User: The target is an ester cyclase from Pseudonocardiaceae.

Target sequence: MTGAQLVKHITEKVVNQGDLSIVYDLFASDYVAHKTGMSLPRGPEAFKMSVRQWRDAFPDYRVVIEDVFESGDLVTSRYVAEGTHLGALMGIPPSEKGFKITGTEVHRVADGKVAESWLADDIPRLLSDLGILAPVNTRPGQWT

Starting minibinder: SYVDEELEKIQKIYENGKIEEADRLLTELYEKIVEESGDTEEGKREIEKVIYLWFFNIFAYPQ

Predicted starting complex, target first:
């Protein structure tokens, strides 16, 4: 399985279908994700739990990979993600509002597993689509 | 503010991979803000920070 095939497989089976049984086979035990200068939890358990939380709030959540590129041990993907607020979210009742966002990810693959990721997504668009934030320019920390 | 301090603590719990614990604490903080100040402009801004933190952390993994 190429790195590009691995990334597509994770998206389809884990993210789109909710198959959490394969996560430890596809991710390094010391896996780390990076977002906006933060390094997030080590190991695949946090990814597994993140998928569960997403699917609890957005049971129809689905990702389509638009492009994938592989160079050496790096895989870059560009995606579109959609979902509908059909489940409870921190006690917030389902609103039935939908969202559609884009994102970009870079993954480092080692020994047939995802070892490290760098993530960029459009959370402000997601929140605006759901009616949680006004449709204005919002950035992490902007509200402080 | 006590909200900003709690958010910093909760973010570290997310960073340590304790998603369920962090999510529970964030939910409790949300409910407290709603009850105490949910109809004020300050409370609304604090609620937005809480919701943003949830999405920021839950979205911080491969898609």
């Amino acid at each position: 399985m190429t790195g590009a095939q691995l990334v597509k497989h994770i998206t389809e089976k884990v993210v789109n279908q909710g198959d959490l049984s394969i996560v430890y086979d596809l991710f390094a035990s010391d896996y780390v994700a990076h977002k906006t200068g933060m390094s997030l939890p080590r190991g695949p358990e946090a990814f597994k739990m993140s998928v569960r939380q997403w699917r609890d709030a957005f049971p129809d959540y689905r990702v389509v990979i638009e492009d994938v590129f592989e160079s050496g041990d790096l895989v870059t993907s560009r995606y579109v993600a959609e979902g509908t607020h059909l489940g409870a979210l921190m006690g917030i009742p389902p609103s039935e509002k939908g969202f559609k966002i884009t994102g970009t990810e870079v993954h480092r693959v080692a020994d047939g597993k995802v070892a490290e990721s760098w993530l960029a997504d459009d959370i402000p668009r997601l929140l605006s689509d759901l009616g949680i934030l006004a449709p204005v320019n919002t950035r992490p920390g902007q509200w402080t | 503010s006590y909200v900003d301090e709690e958010l910093e603590k909760i973010q570290k719990i997310y960073e340590n991979g304790k998603i369920e614990e962090a999510d529970r604490l964030l939910t409790e903080l949300y409910e407290k803000i709603v009850e105490e100040s949910g109809d004020t402009e300050e409370g609304k801004r604090e609620i937005e920070k809480v919701i943003y933190l949830w999405f920021f952390n839950i979205f911080a993994y491969p898609q």

Expert: All structures and binding effects here are predictions from modelled interfaces, not measurements.

User: How does Lys49Leu in the binder fare?

Expert: It comes out level with the start in the prediction. Lys49, on helix 3, rests against target Trp143, while leucine finds no lasting partner. That contact seems to matter little, and the starting design remains the incumbent.

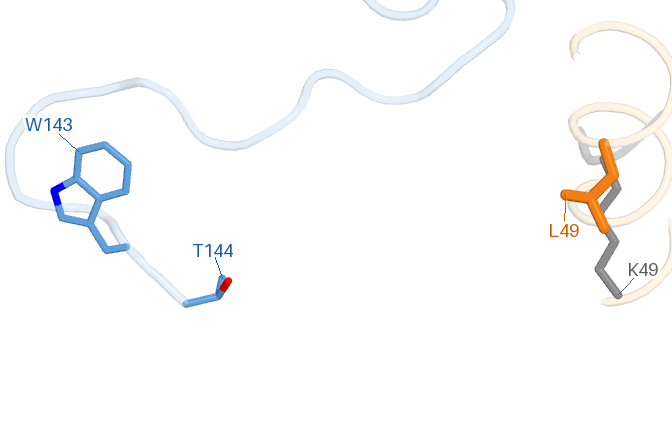
Lys49Leu is shown with the old side chain gray, the new one orange, and target Trp143 and Thr144 blue. Only one of the repeated predictions is pictured each time, with dashes for its possible hydrogen bonds; the discussion ignores those that don't recur across predictions.

User: What about Tyr14Glu?

Expert: This mutant comes out far behind. Tyr14, on helix 1, only grazes target Pro41, yet with glutamate there the binder cannot be placed reliably on the target. So light a contact does not explain so large an effect.

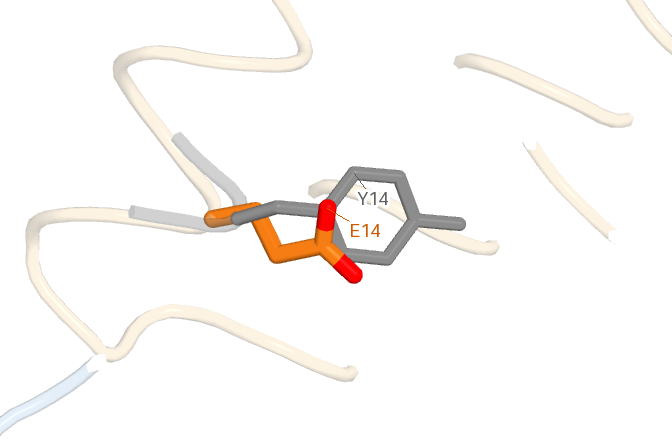
The Tyr14Glu mutant is laid onto the incumbent's pose.

User: And Trp54Tyr?

Expert: It comes out ahead in the prediction and becomes the incumbent. On helix 3, tyrosine keeps tryptophan's contacts with target Leu89 and Met90 and adds a hydrogen bond to target Gln53. Binder Tyr61 also gains one to the backbone of target Ala46. A ring tipped with a hydroxyl plausibly suits this border between nonpolar and polar surface.

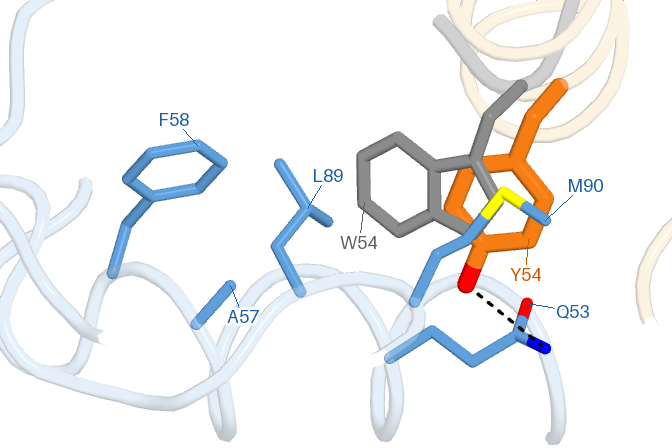
Trp54Tyr is shown with target Gln53, Leu89 and Met90.

User: What does Ile19Leu do on top of that?

Expert: The mutant falls behind, so isoleucine stays. Ile19, on helix 2, touches target Arg42 and Ala46, whereas leucine touches Ala46 and Met49. Binder Asn57 also loses its hydrogen bond to target Arg42. Letting go of that arginine may outweigh the packing gained elsewhere.

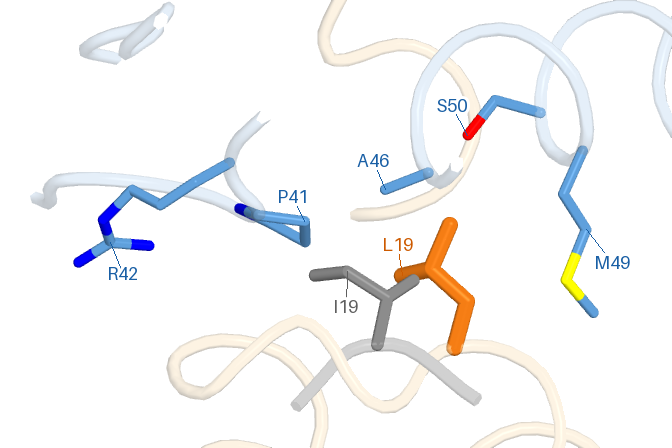
Ile19Leu appears beside target Arg42, Ala46 and Met49.

User: How about Pro62Ile?

Expert: The prediction puts it behind the incumbent. In the binder's terminal loop, Pro62 sits against target Phe27, Tyr31 and His107, and isoleucine exchanges Tyr31 for target Ile10. Since both side chains make nonpolar contacts, the cost may lie in losing proline's restraint on the backbone.

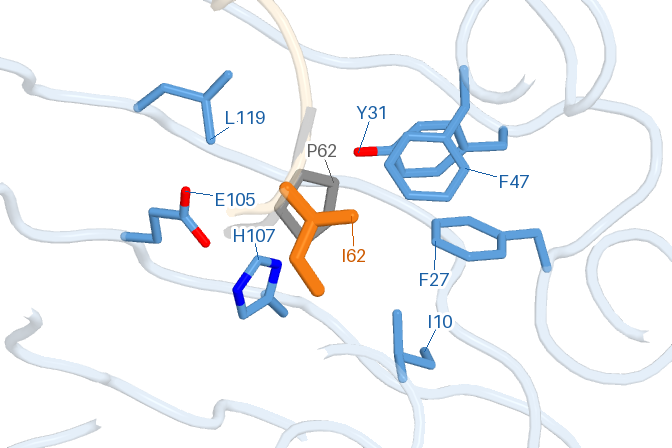
Pro62Ile is drawn with target Ile10, Phe27, Tyr31 and His107.

User: What happens with Gln63Val?

Expert: It comes out far behind. At the binder's C-terminus, Gln63 lies against target Trp54, Val63, Tyr79 and Glu105 and hydrogen-bonds to target Tyr61. Valine retains the backbone hydrogen bonds to target Thr11 and Glu105, but trades the rest for contacts with target Ile10 and His107. It is probably too short to fill this site well.

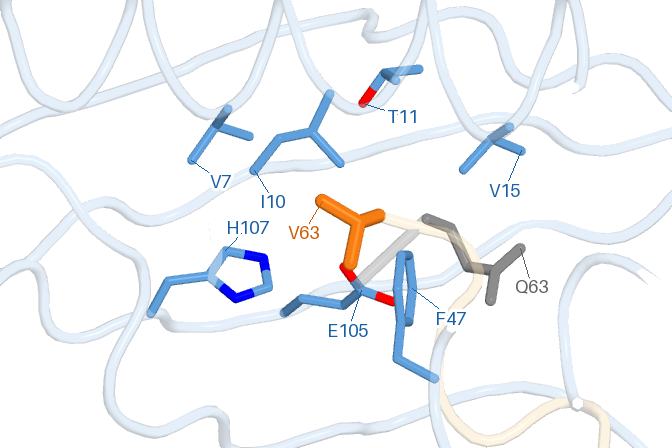
Gln63Val is shown among target Ile10, Thr11, Glu105 and His107.

User: And Leu26Phe?

Expert: This one comes out far ahead in the prediction and is carried forward with Tyr54. Both side chains at this helix 2 position merely brush target Met90, so direct contact does not explain the gain. The binder shifts, bringing its Tyr14 against target Leu40 and Pro41 and its Glu15 against target Ser39, while some contacts go, including binder Ile19 with target Arg42. The larger ring may act indirectly, by changing how the helices sit.

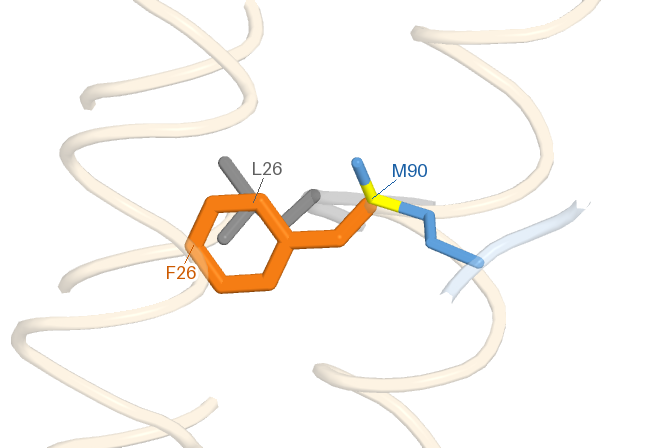
Leu26Phe is drawn with target Met90.

User: What is the effect of Ala60Gln?

Expert: It leaves the mutant far behind the new incumbent. Ala60, in the terminal loop, makes a backbone hydrogen bond to target Lys35. Glutamine instead makes one to target Ser50 and touches target Leu40. Accommodating the longer side chain may pull the loop out of a better arrangement.

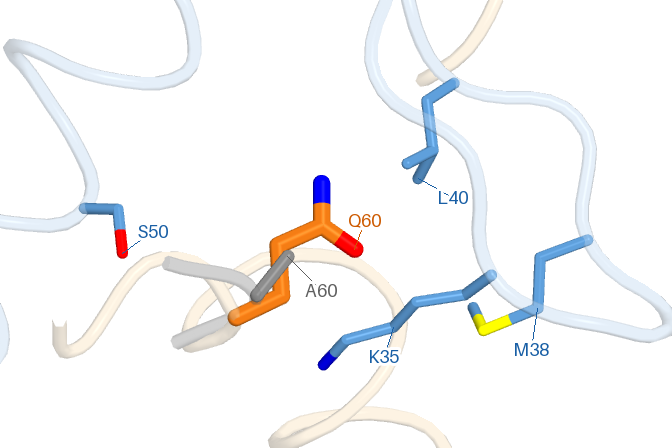
Ala60Gln appears with target Lys35, Met38, Leu40 and Ser50.

User: How does Phe59Tyr compare?

Expert: It too is predicted to fall far behind. Phe59, on helix 3, nestles among target Gln53, Trp54, Ala57, Phe58 and Leu89. Tyrosine adds a hydrogen bond to the backbone of Gln53 but loses Ala57, Phe58 and Leu89, and the binder's loop loses backbone hydrogen bonds to target Lys35 and Ser50. The hydroxyl seems to draw the ring out of a largely nonpolar pocket.

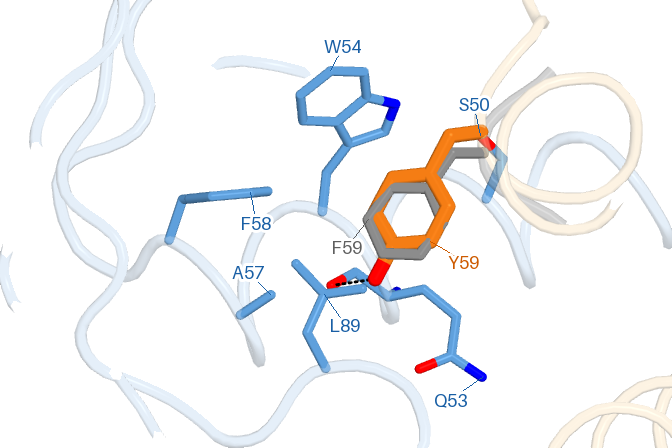
Phe59Tyr is shown with target Gln53, Trp54, Ala57, Phe58 and Leu89.

User: What about Tyr54Asp?

Expert: The mutant comes out far behind. Aspartate still touches target Met90 but lacks tyrosine's hydrogen bond to target Gln53, and binder Val50 loses its own contact with Met90. The earlier tryptophan also lacked that bond, but aspartate probably pays a further price for putting a small, charged group against nonpolar surface.

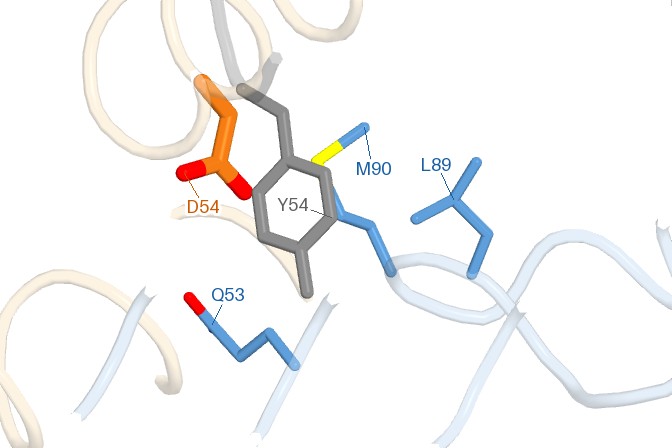
Tyr54Asp is drawn beside target Gln53, Leu89 and Met90.

User: And Phe55Lys?

Expert: It lands far behind, with no dependable placement of the binder. In the incumbent, Phe55 projects from helix 3 into a hydrophobic cluster of target Phe58, Leu89, Ile123, Leu126 and Leu127. Lysine would remove the ring and bury a charge there, a likely reason for the result.

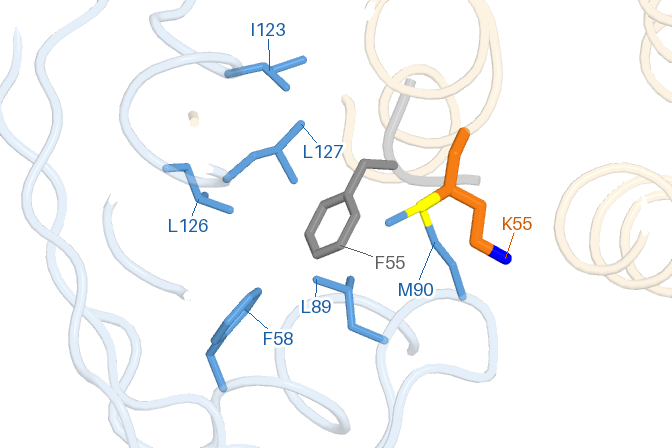
Phe55Lys is shown among target Phe58, Leu89, Ile123, Leu126 and Leu127.

User: What does Ile58Lys do?

Expert: The prediction places it far behind. Ile58, on helix 3, leans on target Gln53. Lysine keeps that contact, adds a hydrogen bond to it and reaches target Trp54, so the local contacts do not explain the drop. The cost may come from partly burying a charge, or from binder Tyr14, Ile19 and Asp23 losing target Leu40, Glu45 and Met49, respectively.

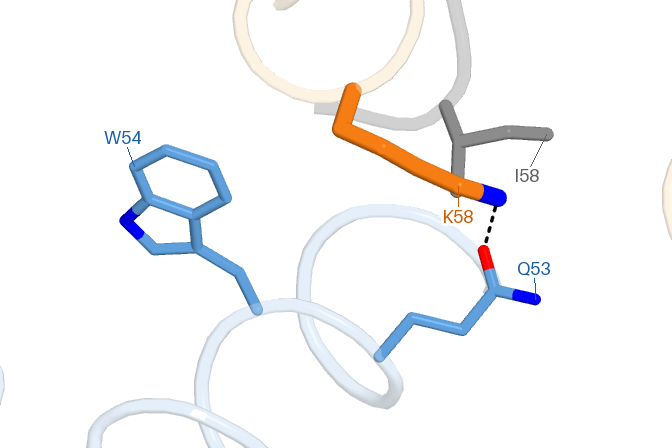
Ile58Lys appears next to target Gln53 and Trp54.

User: How does Tyr61Trp fare?

Expert: It comes out about even, and the incumbent stands. The binder's loop residue Tyr61 contacts target Tyr31, Ala33, Ala46, Phe47, Ser50 and Leu119. Tryptophan preserves these and the backbone hydrogen bonds, while adding a hydrogen bond to Tyr31 and a contact with target Leu40. The site appears to accept either ring, with no clear reward for the extra contacts.

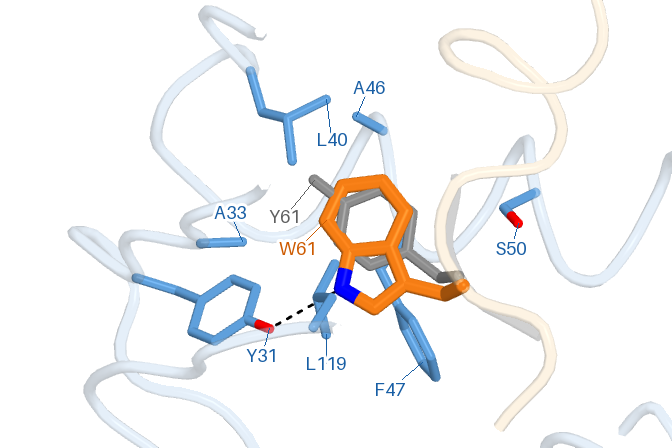
Tyr61Trp is drawn with target Tyr31, Leu40, Phe47, Ser50 and Leu119.

User: What about Gln63Trp?

Expert: The two are roughly level in the prediction, so glutamine stays. In this incumbent, Gln63 hydrogen-bonds to target Thr11 and Ser77 and lies against target Val63, Tyr79 and Glu105. Tryptophan makes backbone hydrogen bonds to Thr11 and Glu105 and covers a different patch, including target Ile10, Phe27, Phe47 and His107. Its broad surface may compensate for glutamine's interactions in a way the small valine could not.

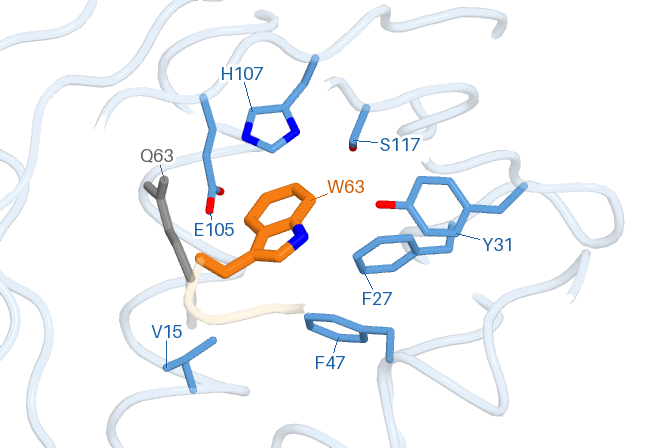
Gln63Trp is shown with target Phe27, Phe47, Glu105 and His107.

User: And Tyr30Leu?

Expert: This mutant comes out far behind. Tyr30, on helix 2, spans Met90, Gly91 and Ile92 in a target loop. Leucine misses Gly91, and binder contacts with target Leu40, Glu45 and Met49 disappear, although helix 3 gains others. The flat ring may help set the angle of the whole binder.

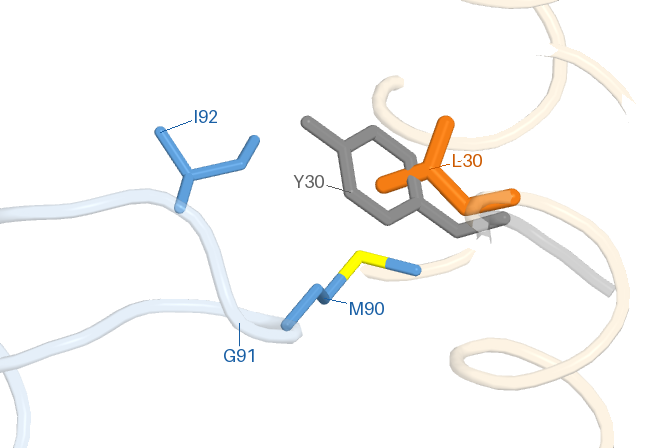
Tyr30Leu appears with target Met90, Gly91 and Ile92.

User: What does Ile19Leu do in the current incumbent?

Expert: Here it comes out ahead in the prediction and is kept. Both side chains touch target Glu45, Ala46 and Met49, while binder Ile58 gains a contact with Met49 and binder Asp23 loses one. These small changes do not clearly explain the gain. The same edit fell behind before Leu26Phe shifted the pose, perhaps because isoleucine then had a contact with target Arg42 to lose.

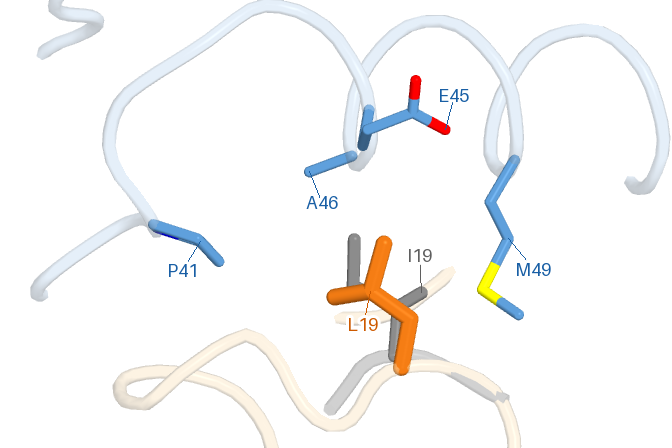
Ile19Leu is drawn with target Pro41, Glu45, Ala46 and Met49.

User: Which design is best overall?

Expert: The Ile19Leu/Leu26Phe/Trp54Tyr mutant, which comes out far ahead of the start and has a confidently predicted interface.

Its sequence: SYVDEELEKIQKIYENGKLEEADRLFTELYEKIVEESGDTEEGKREIEKVIYLYFFNIFAYPQ

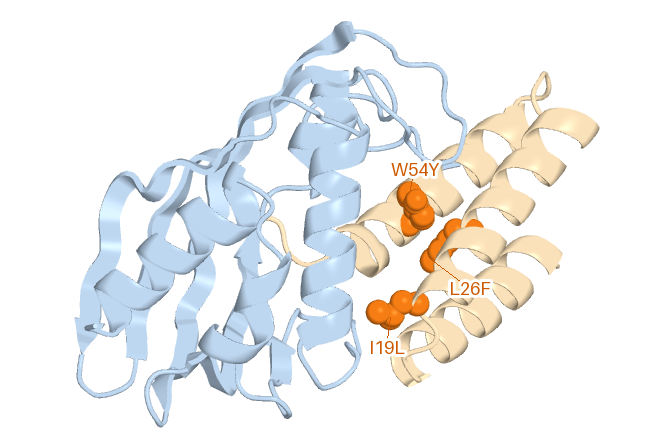
The whole final complex shows the target in pale blue, the binder in pale orange, and the side chains that differ from the start as orange spheres.

User: What does this target want from a binder?

Expert: The predictions favor a hydrophobic centre on helix 3, with Phe55 and Phe59 against the target patch around Phe58 and Leu89, and nonpolar Ile58 alongside. Binder Tyr30 and Tyr54 suit the target loop around Met90. In the binder's tail, the preferred pattern is a small Ala60, a rigid Pro62, an aromatic ring at 61, and a side chain with reach at 63, either glutamine or tryptophan. Away from the centre, the predictions favor keeping Tyr14 and using Phe26, with Leu19 helping only once Phe26 is present.

They argue against charge at binder positions 14, 54, 55 and 58, a hydroxyl on the ring at 59, a long side chain at 60, and smaller aliphatic replacements at 30 and 63. An added hydrogen bond is not enough to improve predicted binding, particularly when packing is lost with it.